# A nanobody against an Lcl C-terminal domain

The surface covered by this nanobody was made mostly of loops, rich in glycine, asparagine and acidic residues, with a short stretch of helix to one side. It belonged to an Lcl C-terminal domain-containing protein from Gammaproteobacteria. Every structure was generated by a model, and effects on binding were predicted by scoring the interfaces rather than measured.

Target sequence: MKAGAGHAGFDFTKLDASGDDLPASATSWNCVRDNVTGLVWEVKTDDGGLHDKDNLYTWYSTDSSNNAGDAGTENGGANTQAFVDSVNAAGWCGANDWRLPSRRELRSIANLSRNNPAIDADYFPNTRNSYYWSSSPHAVFSNQAWGIDFGAGGDFGDYKSADYSVRLVRGGL

Starting nanobody: QVQLQESGGGLVQAGGSLRLSCAASGSISDIKFVTWYRQAPGKQREWVATMYRNGSTVYASSVEGRFTLSRDNAKNTVYLQMNSLKPEDTAVYYCNLFRGSTNYWGQGTQVTVSS

Predicted starting complex, target first:
Amino acid sequence: MKAGAGHAGFDFTKLDASGDDLPASATSWNCVRDNVTGLVWEVKTDDGGLHDKDNLYTWYSTDSSNNAGDAGTENGGANTQAFVDSVNAAGWCGANDWRLPSRRELRSIANLSRNNPAIDADYFPNTRNSYYWSSSPHAVFSNQAWGIDFGAGGDFGDYKSADYSVRLVRGGL
Amino acid sequence: QVQLQESGGGLVQAGGSLRLSCAASGSISDIKFVTWYRQAPGKQREWVATMYRNGSTVYASSVEGRFTLSRDNAKNTVYLQMNSLKPEDTAVYYCNLFRGSTNYWGQGTQVTVSS
């Protein structure tokens, strides 16, 4: 039995800007809890703000335990670390422990029974039919990192200097 | 190519106020982010605040409640109003404009807060 709703075996609950549960019929929401994994996901917007789907980021992390020896590309404030810091500073959905998802976590919301994009758009509106960064640096090519292509739902690796979409996650570890 | 010029820095006593300006040589109505950073001697550059295209703002915890971003599109200028200044706010302040896919940086303006 599902605690929320979703397609293809997914079970999601919509959350408001304070992190409180909303009914499945809600027409506006800010985050989604995956009731199977316990993860809470950022919902993208199309409003020109912090969570806008068209804000693209280069891969950047000063955490030497997690960057394979290469911090990546800072690109002013348009980088993954700055975005994480900004979402946490905003206290988004009542929390301040947001992070880049791992490859595995990001793949967990991919819906391969769909395309354009490969995700449940009833819960994840404004998902670009394109590439999303993960937290995973490339182990061999230190100037690269991994992500997920929500056009086809597959993994990709690319230079940290490329700018791609980002969807943040919290919880689950 | 957009050029940026910061101004409004100076010497002020603790508890005082300054307003920094970041004037652009072209329109700022379509920028995605405006970000202020600061760098004190011997320290790493620190994020201060960001304004997004729709006017919404986010501030670092060290300045929230004391600093306010605003903009004047007619003058192609972004402002950082700094109130209740502390000696710890002493730094060179830089604005960064992210427009399209390109970053534009100013040369910085010095802020010095005496105790």

Residues are numbered sequentially along each chain, not by an antibody scheme. In each round, a script made substitutions in the best nanobody so far, the parent, and the variant was compared with it.

## The CDR loops against the target's loops

Round 1 tested N54F/N96D. In CDR2, N54 had lain against target D47 and G48 and hydrogen-bonded to their backbone, while N96 in CDR3 only grazed target G76 and G77. Predicted affinity was far lower. The variant could not be placed reliably on the target. Losing the asparagine's hydrogen bond or putting a charge near backbone carbonyls might each have hurt, and this round could not separate them.

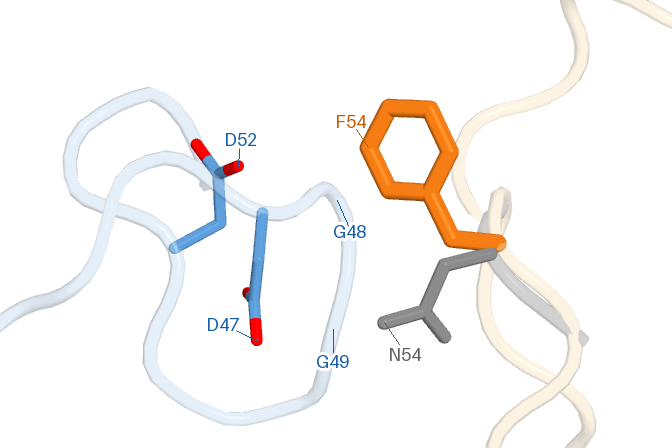
N54F, laid onto the parent's pose, is shown near target D47, G48, G49 and D52, with the old side chain gray, the new one orange and target residues blue. Dashes in these pictures mark polar contacts in a single prediction; the text counts only contacts that most of the models share.

Round 2 combined F33L/N103V. The ring of F33 in CDR1 had rested against target N55, Y57 and A78, and N103 in CDR3 had hydrogen-bonded to target N75, including its backbone. The variant was a poorer predicted binder. L33 reached only A78, and V103 touched N75 without hydrogen bonding. In the framework, W47 gained contact with target D85 and S86, but Y37 lost its bond to target G77. Either substitution could have contributed.

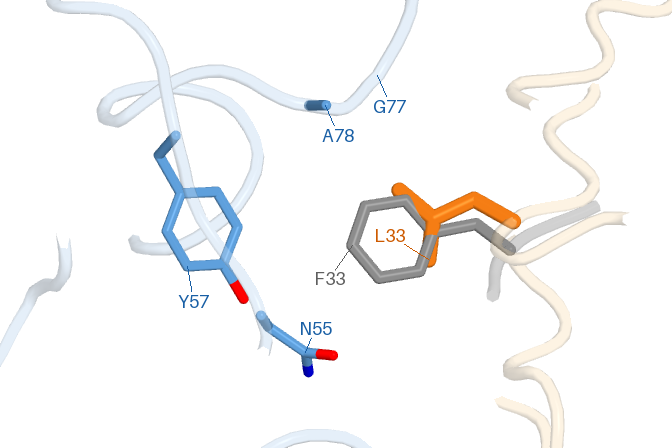
F33L is shown beside target N55, Y57, G77 and A78.

In round 3, F33V alone replaced the ring that had spanned target N55, Y57 and A78. This was far inferior by the score, and no dependable pose emerged. A short, branched valine probably could not bridge the residues that the flat ring had covered.

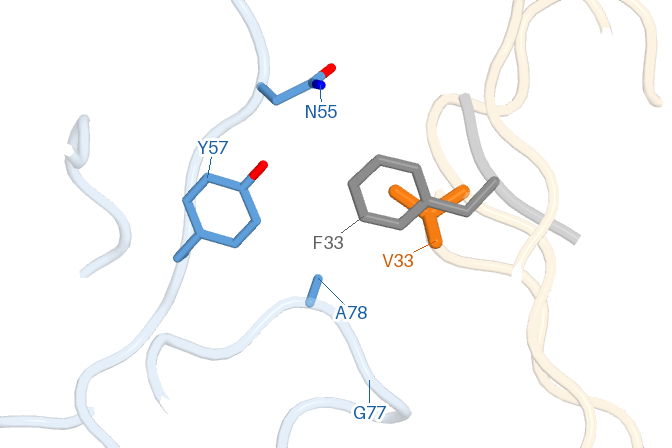
F33V is shown with target N55, Y57, G77 and A78.

Round 4 made Y52T in CDR2, where the tyrosine had lain against target G49 and L50. Predicted affinity came out much lower, with the binding position uncertain. Glycine leaves the backbone exposed for a ring to lie against, and threonine likely offered too little surface to do the same.

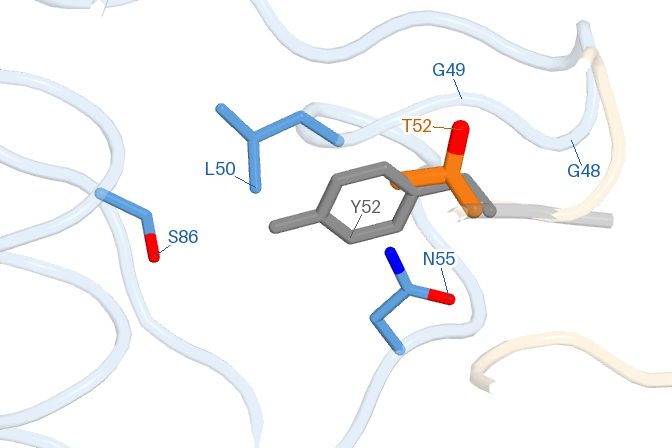
Y52T is shown among target G48, G49, L50, N55 and S86.

## The CDR2 turn

Round 5 introduced R53L. The arginine had formed a salt bridge with target D52, touched target G48 and shared a backbone-to-backbone hydrogen bond with it. The variant was a better predicted binder and became the parent. L53 kept both the G48 contact and the backbone bond, while the salt bridge disappeared. An exposed salt bridge can be worth little once desolvation and lost flexibility are paid for, so leucine may have covered G48 at less cost.

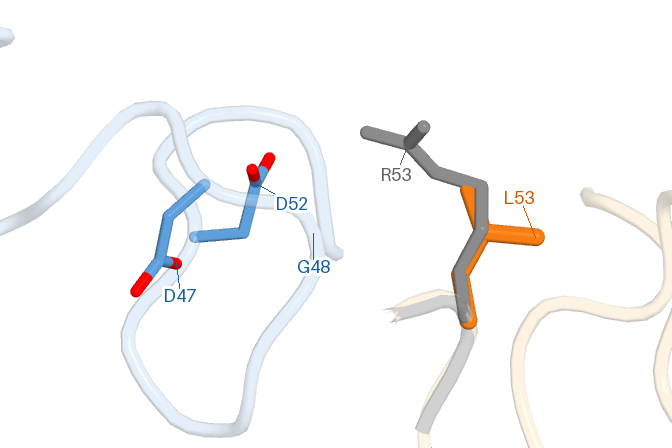
R53L is shown next to target D47, G48 and D52.

Round 6 tried Y52W, enlarging the ring that lay over target G49 and L50. Predicted affinity was essentially unchanged, and the parent was kept. W52 held those contacts and also reached target S86 in the helix, but binder V58 lost its own contact with S86. The exchange may have left no net gain.

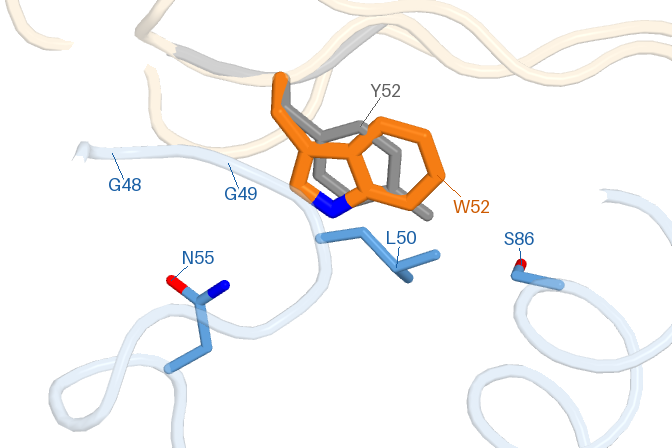
Y52W is shown among target G48, G49, L50, N55 and S86.

In round 7, Y52L put an aliphatic side chain in place of the tyrosine on target G49 and L50. The result was a far poorer predicted binder that lacked a trustworthy pose. With tryptophan tolerated and threonine and leucine both costly, the position seemed to need a broad, flat ring more than hydrophobicity alone.

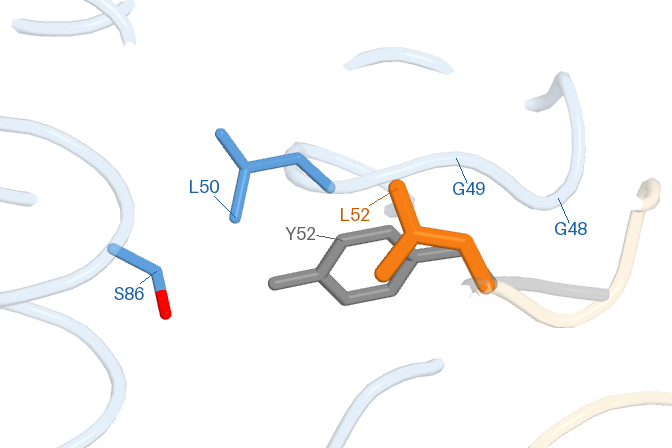
Y52L, laid onto the parent's pose, is shown near target G48, G49, L50 and S86.

Round 8 tested N54F by itself, at the residue that had hydrogen-bonded to the backbone of target D47 and G48. By the score it was far inferior, and its placement was unreliable. This substitution was therefore damaging without N96D. Phenylalanine has no side-chain donor for a backbone carbonyl, and its bulk may also have disturbed the close approach of the two loops.

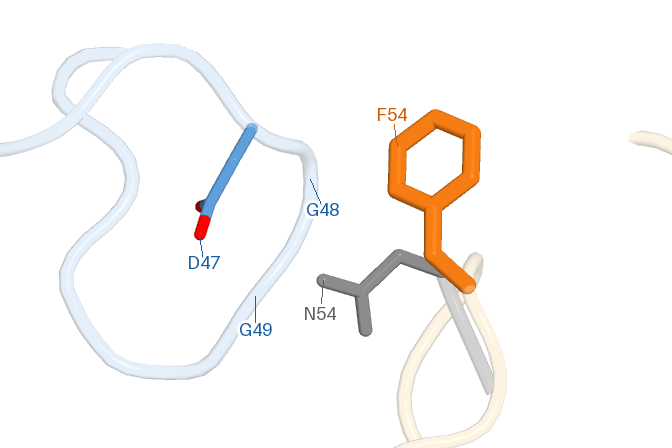
N54F, laid onto the parent's pose, is shown near target D47, G48 and G49.

## The N75–A78 loop and neighbouring helix of the target

Round 9 paired F33L/N103H, changing the ring on target N55, Y57 and A78 and the asparagine bonded to target N75. Predicted affinity was much lower. No credible pose was found, although F33L had retained one alongside N103V on an earlier parent. Histidine may have fitted poorly beside N75, but its effect was not isolated.

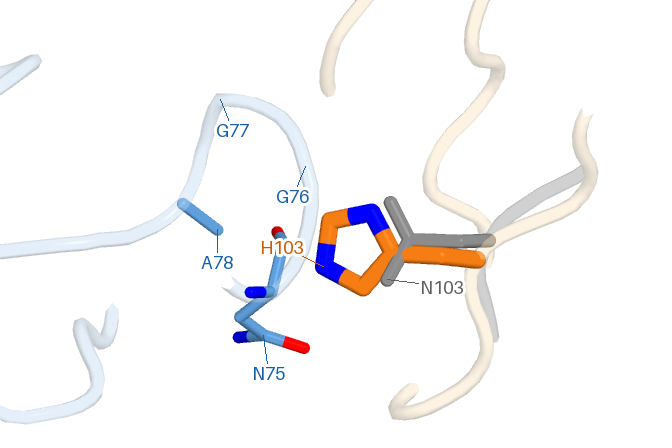
N103H is shown beside target N75, G76, G77 and A78.

Round 10 made N103S alone, shortening the side chain that had hydrogen-bonded to target N75. This gave a poorer predicted binder. S103 only brushed target N75 and G76. New contacts from binder F33, W47 and N96, to target G77, S86 and G76 respectively, did not compensate. Serine was polar but apparently too short to reproduce the amide's bonds.

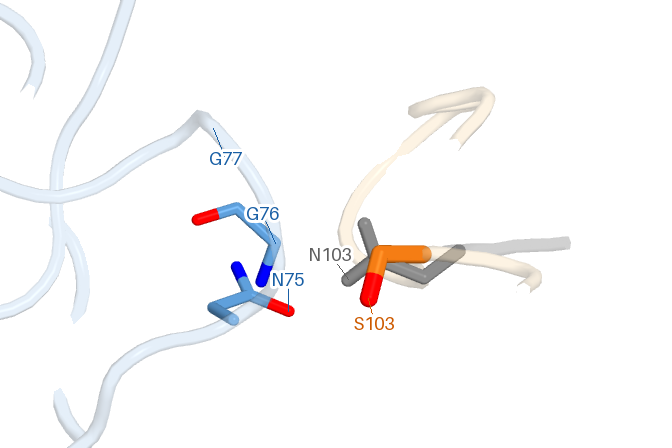
N103S is shown beside target N75, G76 and G77.

Round 11 turned to V58G in CDR2. In this parent, the valine had sat against S86, A89 and A90 of the target helix. The variant was far inferior by the score. G58 made no lasting contact with the target, and binder Y37 lost its bond to target G77, although F33 gained contact with G77 and W47 with target D85 and S86. Removing the side chain probably uncovered a small nonpolar patch and may have loosened the binder's strand.

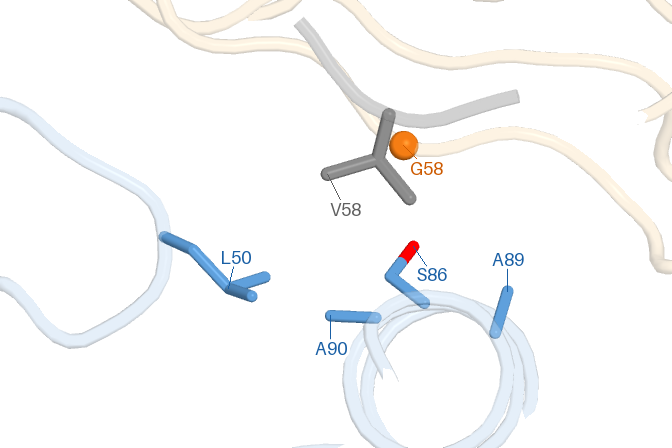
V58G is shown facing target L50, S86, A89 and A90.

Round 12 repeated F33V, now in the parent carrying L53, again removing the ring from target N55, Y57 and A78. Predicted affinity was once more far lower, with no settled pose. The gain in CDR2 evidently had not relieved the need for a larger side chain here.

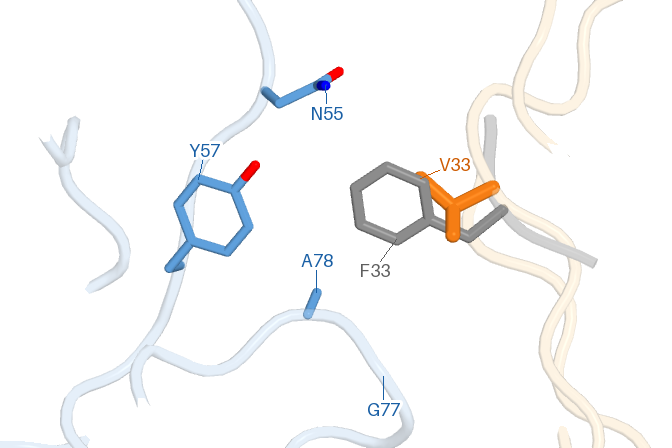
F33V is shown against target N55, Y57, G77 and A78.

Round 13 made F98V in CDR3, where the phenylalanine had touched target A78. Predicted affinity was higher, and the substitution was carried forward. V98 still reached A78, and its neighbours engaged the target loop more closely: N96 hydrogen-bonded to the backbone of G77, the backbone of G100 bonded to N75, and N103 added close contact with N75. The ring had perhaps been holding CDR3 away from this loop. Unlike F33, it had been covering only an alanine, for which valine seemed sufficient.

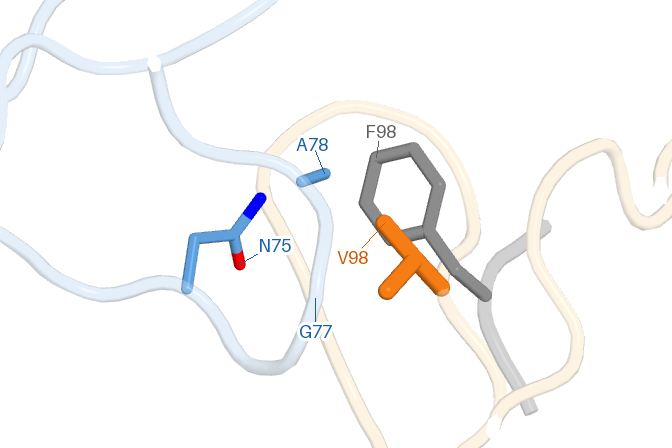
F98V is shown beside target N75, G77 and A78.

## The flanks of the interface

Round 14 combined Y52W/S101L. Y52 had covered target G49 and L50, while S101 in CDR3 had only skimmed target N75 and D163. The pair was superior by the score, and both substitutions entered the parent. W52 again extended to target S86, and L101 lay against D163, presumably along the nonpolar part of that residue. The earlier neutral result for Y52W pointed toward the leucine, but that was a different parent and S101L was never tested alone.

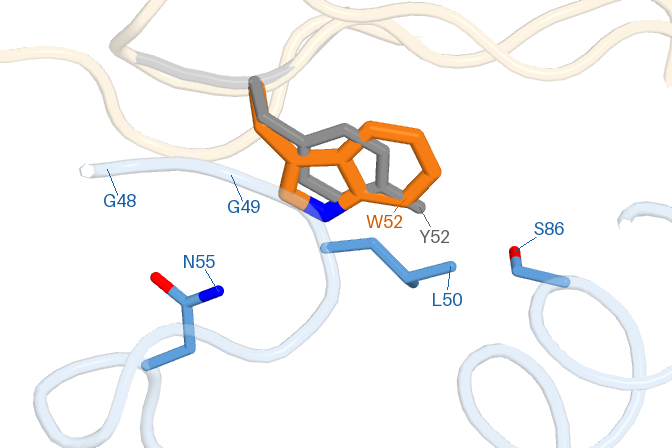
Y52W is shown with target G48, G49, L50, N55 and S86.

In round 15, W52F shrank the ring that touched target G49, L50 and S86. The variant was about as good a predicted binder as the parent, which stayed in place. F52 kept G49 and L50, while binder V58 regained target S86 and gave up A89 and A90. All three aromatic residues tried had served at position 52, suggesting that the ring mattered more than its polar groups.

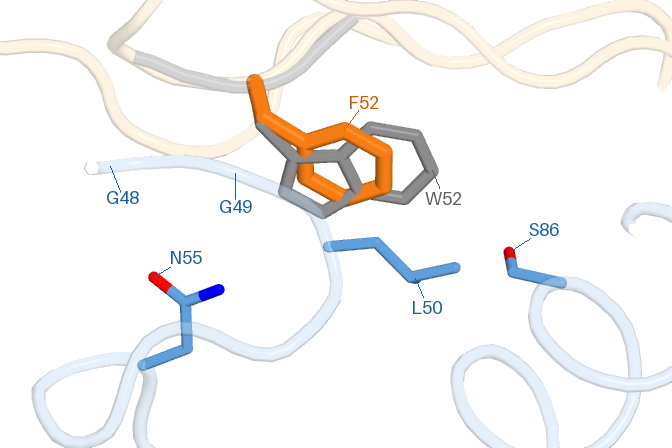
W52F is shown among target G48, G49, L50, N55 and S86.

Round 16 tested S56G in CDR2, at a serine that had made only glancing contact with target G49 and L50. Predicted affinity hardly moved, so the parent kept S56. The glycine had no persistent target contact, and the serine had probably contributed little to begin with.

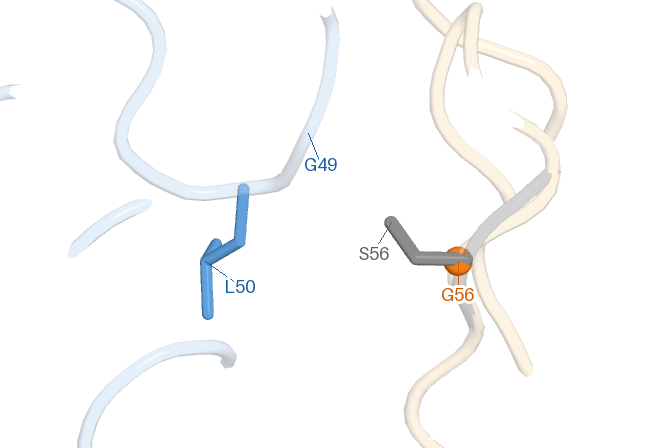
S56G is shown near target G49 and L50.

Round 17 joined F33S/L101Y. F33 had covered target N55, Y57 and A78, and L101 had rested against target D163. The variant was a much poorer predicted binder. S33 no longer held any contact, and Y101 met target L56 instead of D163. Binder G100 lost its bond to target N75 and N103 its contact with target G76, which W105 now touched. Losing the F33 ring was a plausible cause given the F33V results, but the tyrosine may also have displaced CDR3.

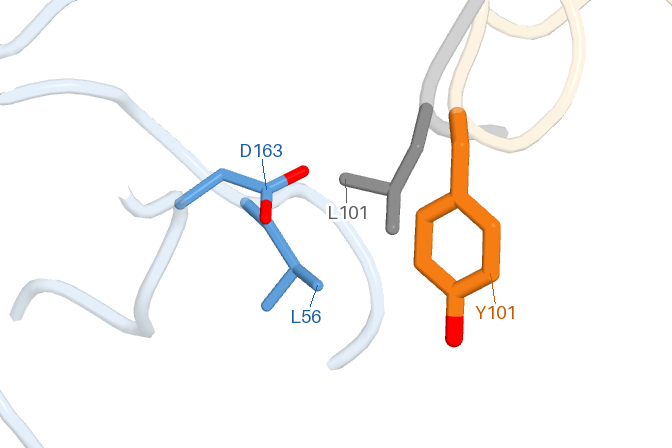
L101Y, with the parent laid onto the new pose, is shown near target L56 and D163.

Round 18 made L101I, changing the branching of the side chain against target D163. The two designs were comparable by the score, and the parent was retained. I101 kept the D163 contact, suggesting that either aliphatic shape suited this edge.

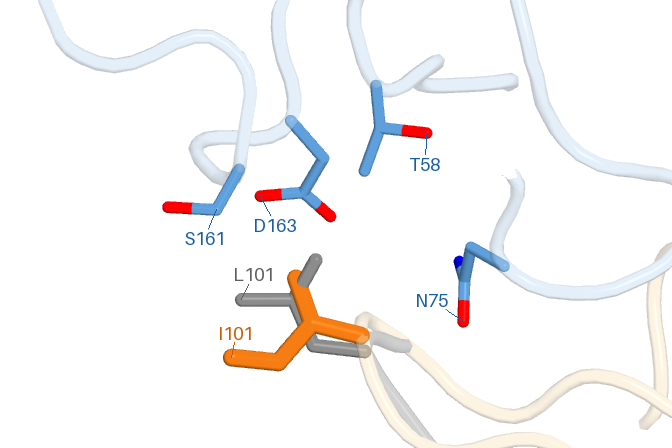
L101I is shown with target T58, N75, S161 and D163.

## The whole interface

The best design was the one from round 14, carrying Y52W/R53L/F98V/S101L. Its predicted affinity was far higher than that of the starting nanobody, and its interface was modelled with confidence.

Final nanobody: QVQLQESGGGLVQAGGSLRLSCAASGSISDIKFVTWYRQAPGKQREWVATMWLNGSTVYASSVEGRFTLSRDNAKNTVYLQMNSLKPEDTAVYYCNLVRGLTNYWGQGTQVTVSS

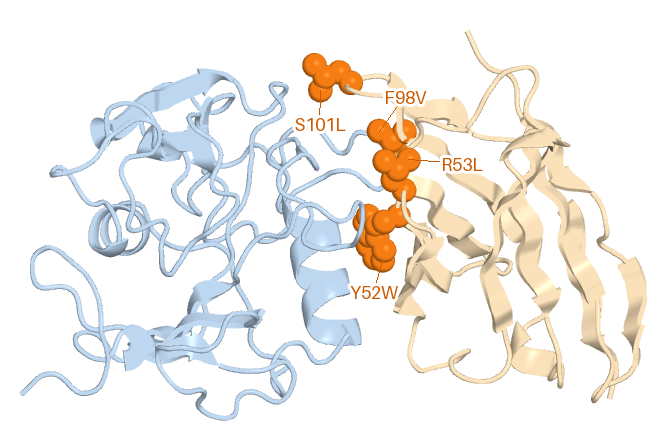
The final complex is shown with the target pale blue, the binder pale orange and the side chains that differ from the start as orange spheres.

The predictions favored a binder with flat rings on the target's loops: F33 across target N55, Y57 and A78, and tyrosine, tryptophan or phenylalanine at position 52 over target G49 and L50. They favored asparagine at binder positions 54 and 103, hydrogen-bonding to the backbone of target D47 and to target N75 respectively. Aliphatic side chains suited the other sites, with L53 at target G48, V58 on the helix, a compact V98 at target A78, and leucine or isoleucine at 101 beside target D163. The modelled interface also retained binder K32 at target D54, R45 at target E74 and W47 at target A89, none of which was varied.

The changes to avoid, by these predictions, were a small or non-aromatic residue at binder position 33 or 52, phenylalanine at 54, a shortened side chain at 103 and glycine at 58. Neither the salt bridge from position 53 nor the ring at 98 was worth keeping. The target appeared to favor a binder whose loops could settle close enough to hydrogen-bond with its backbone.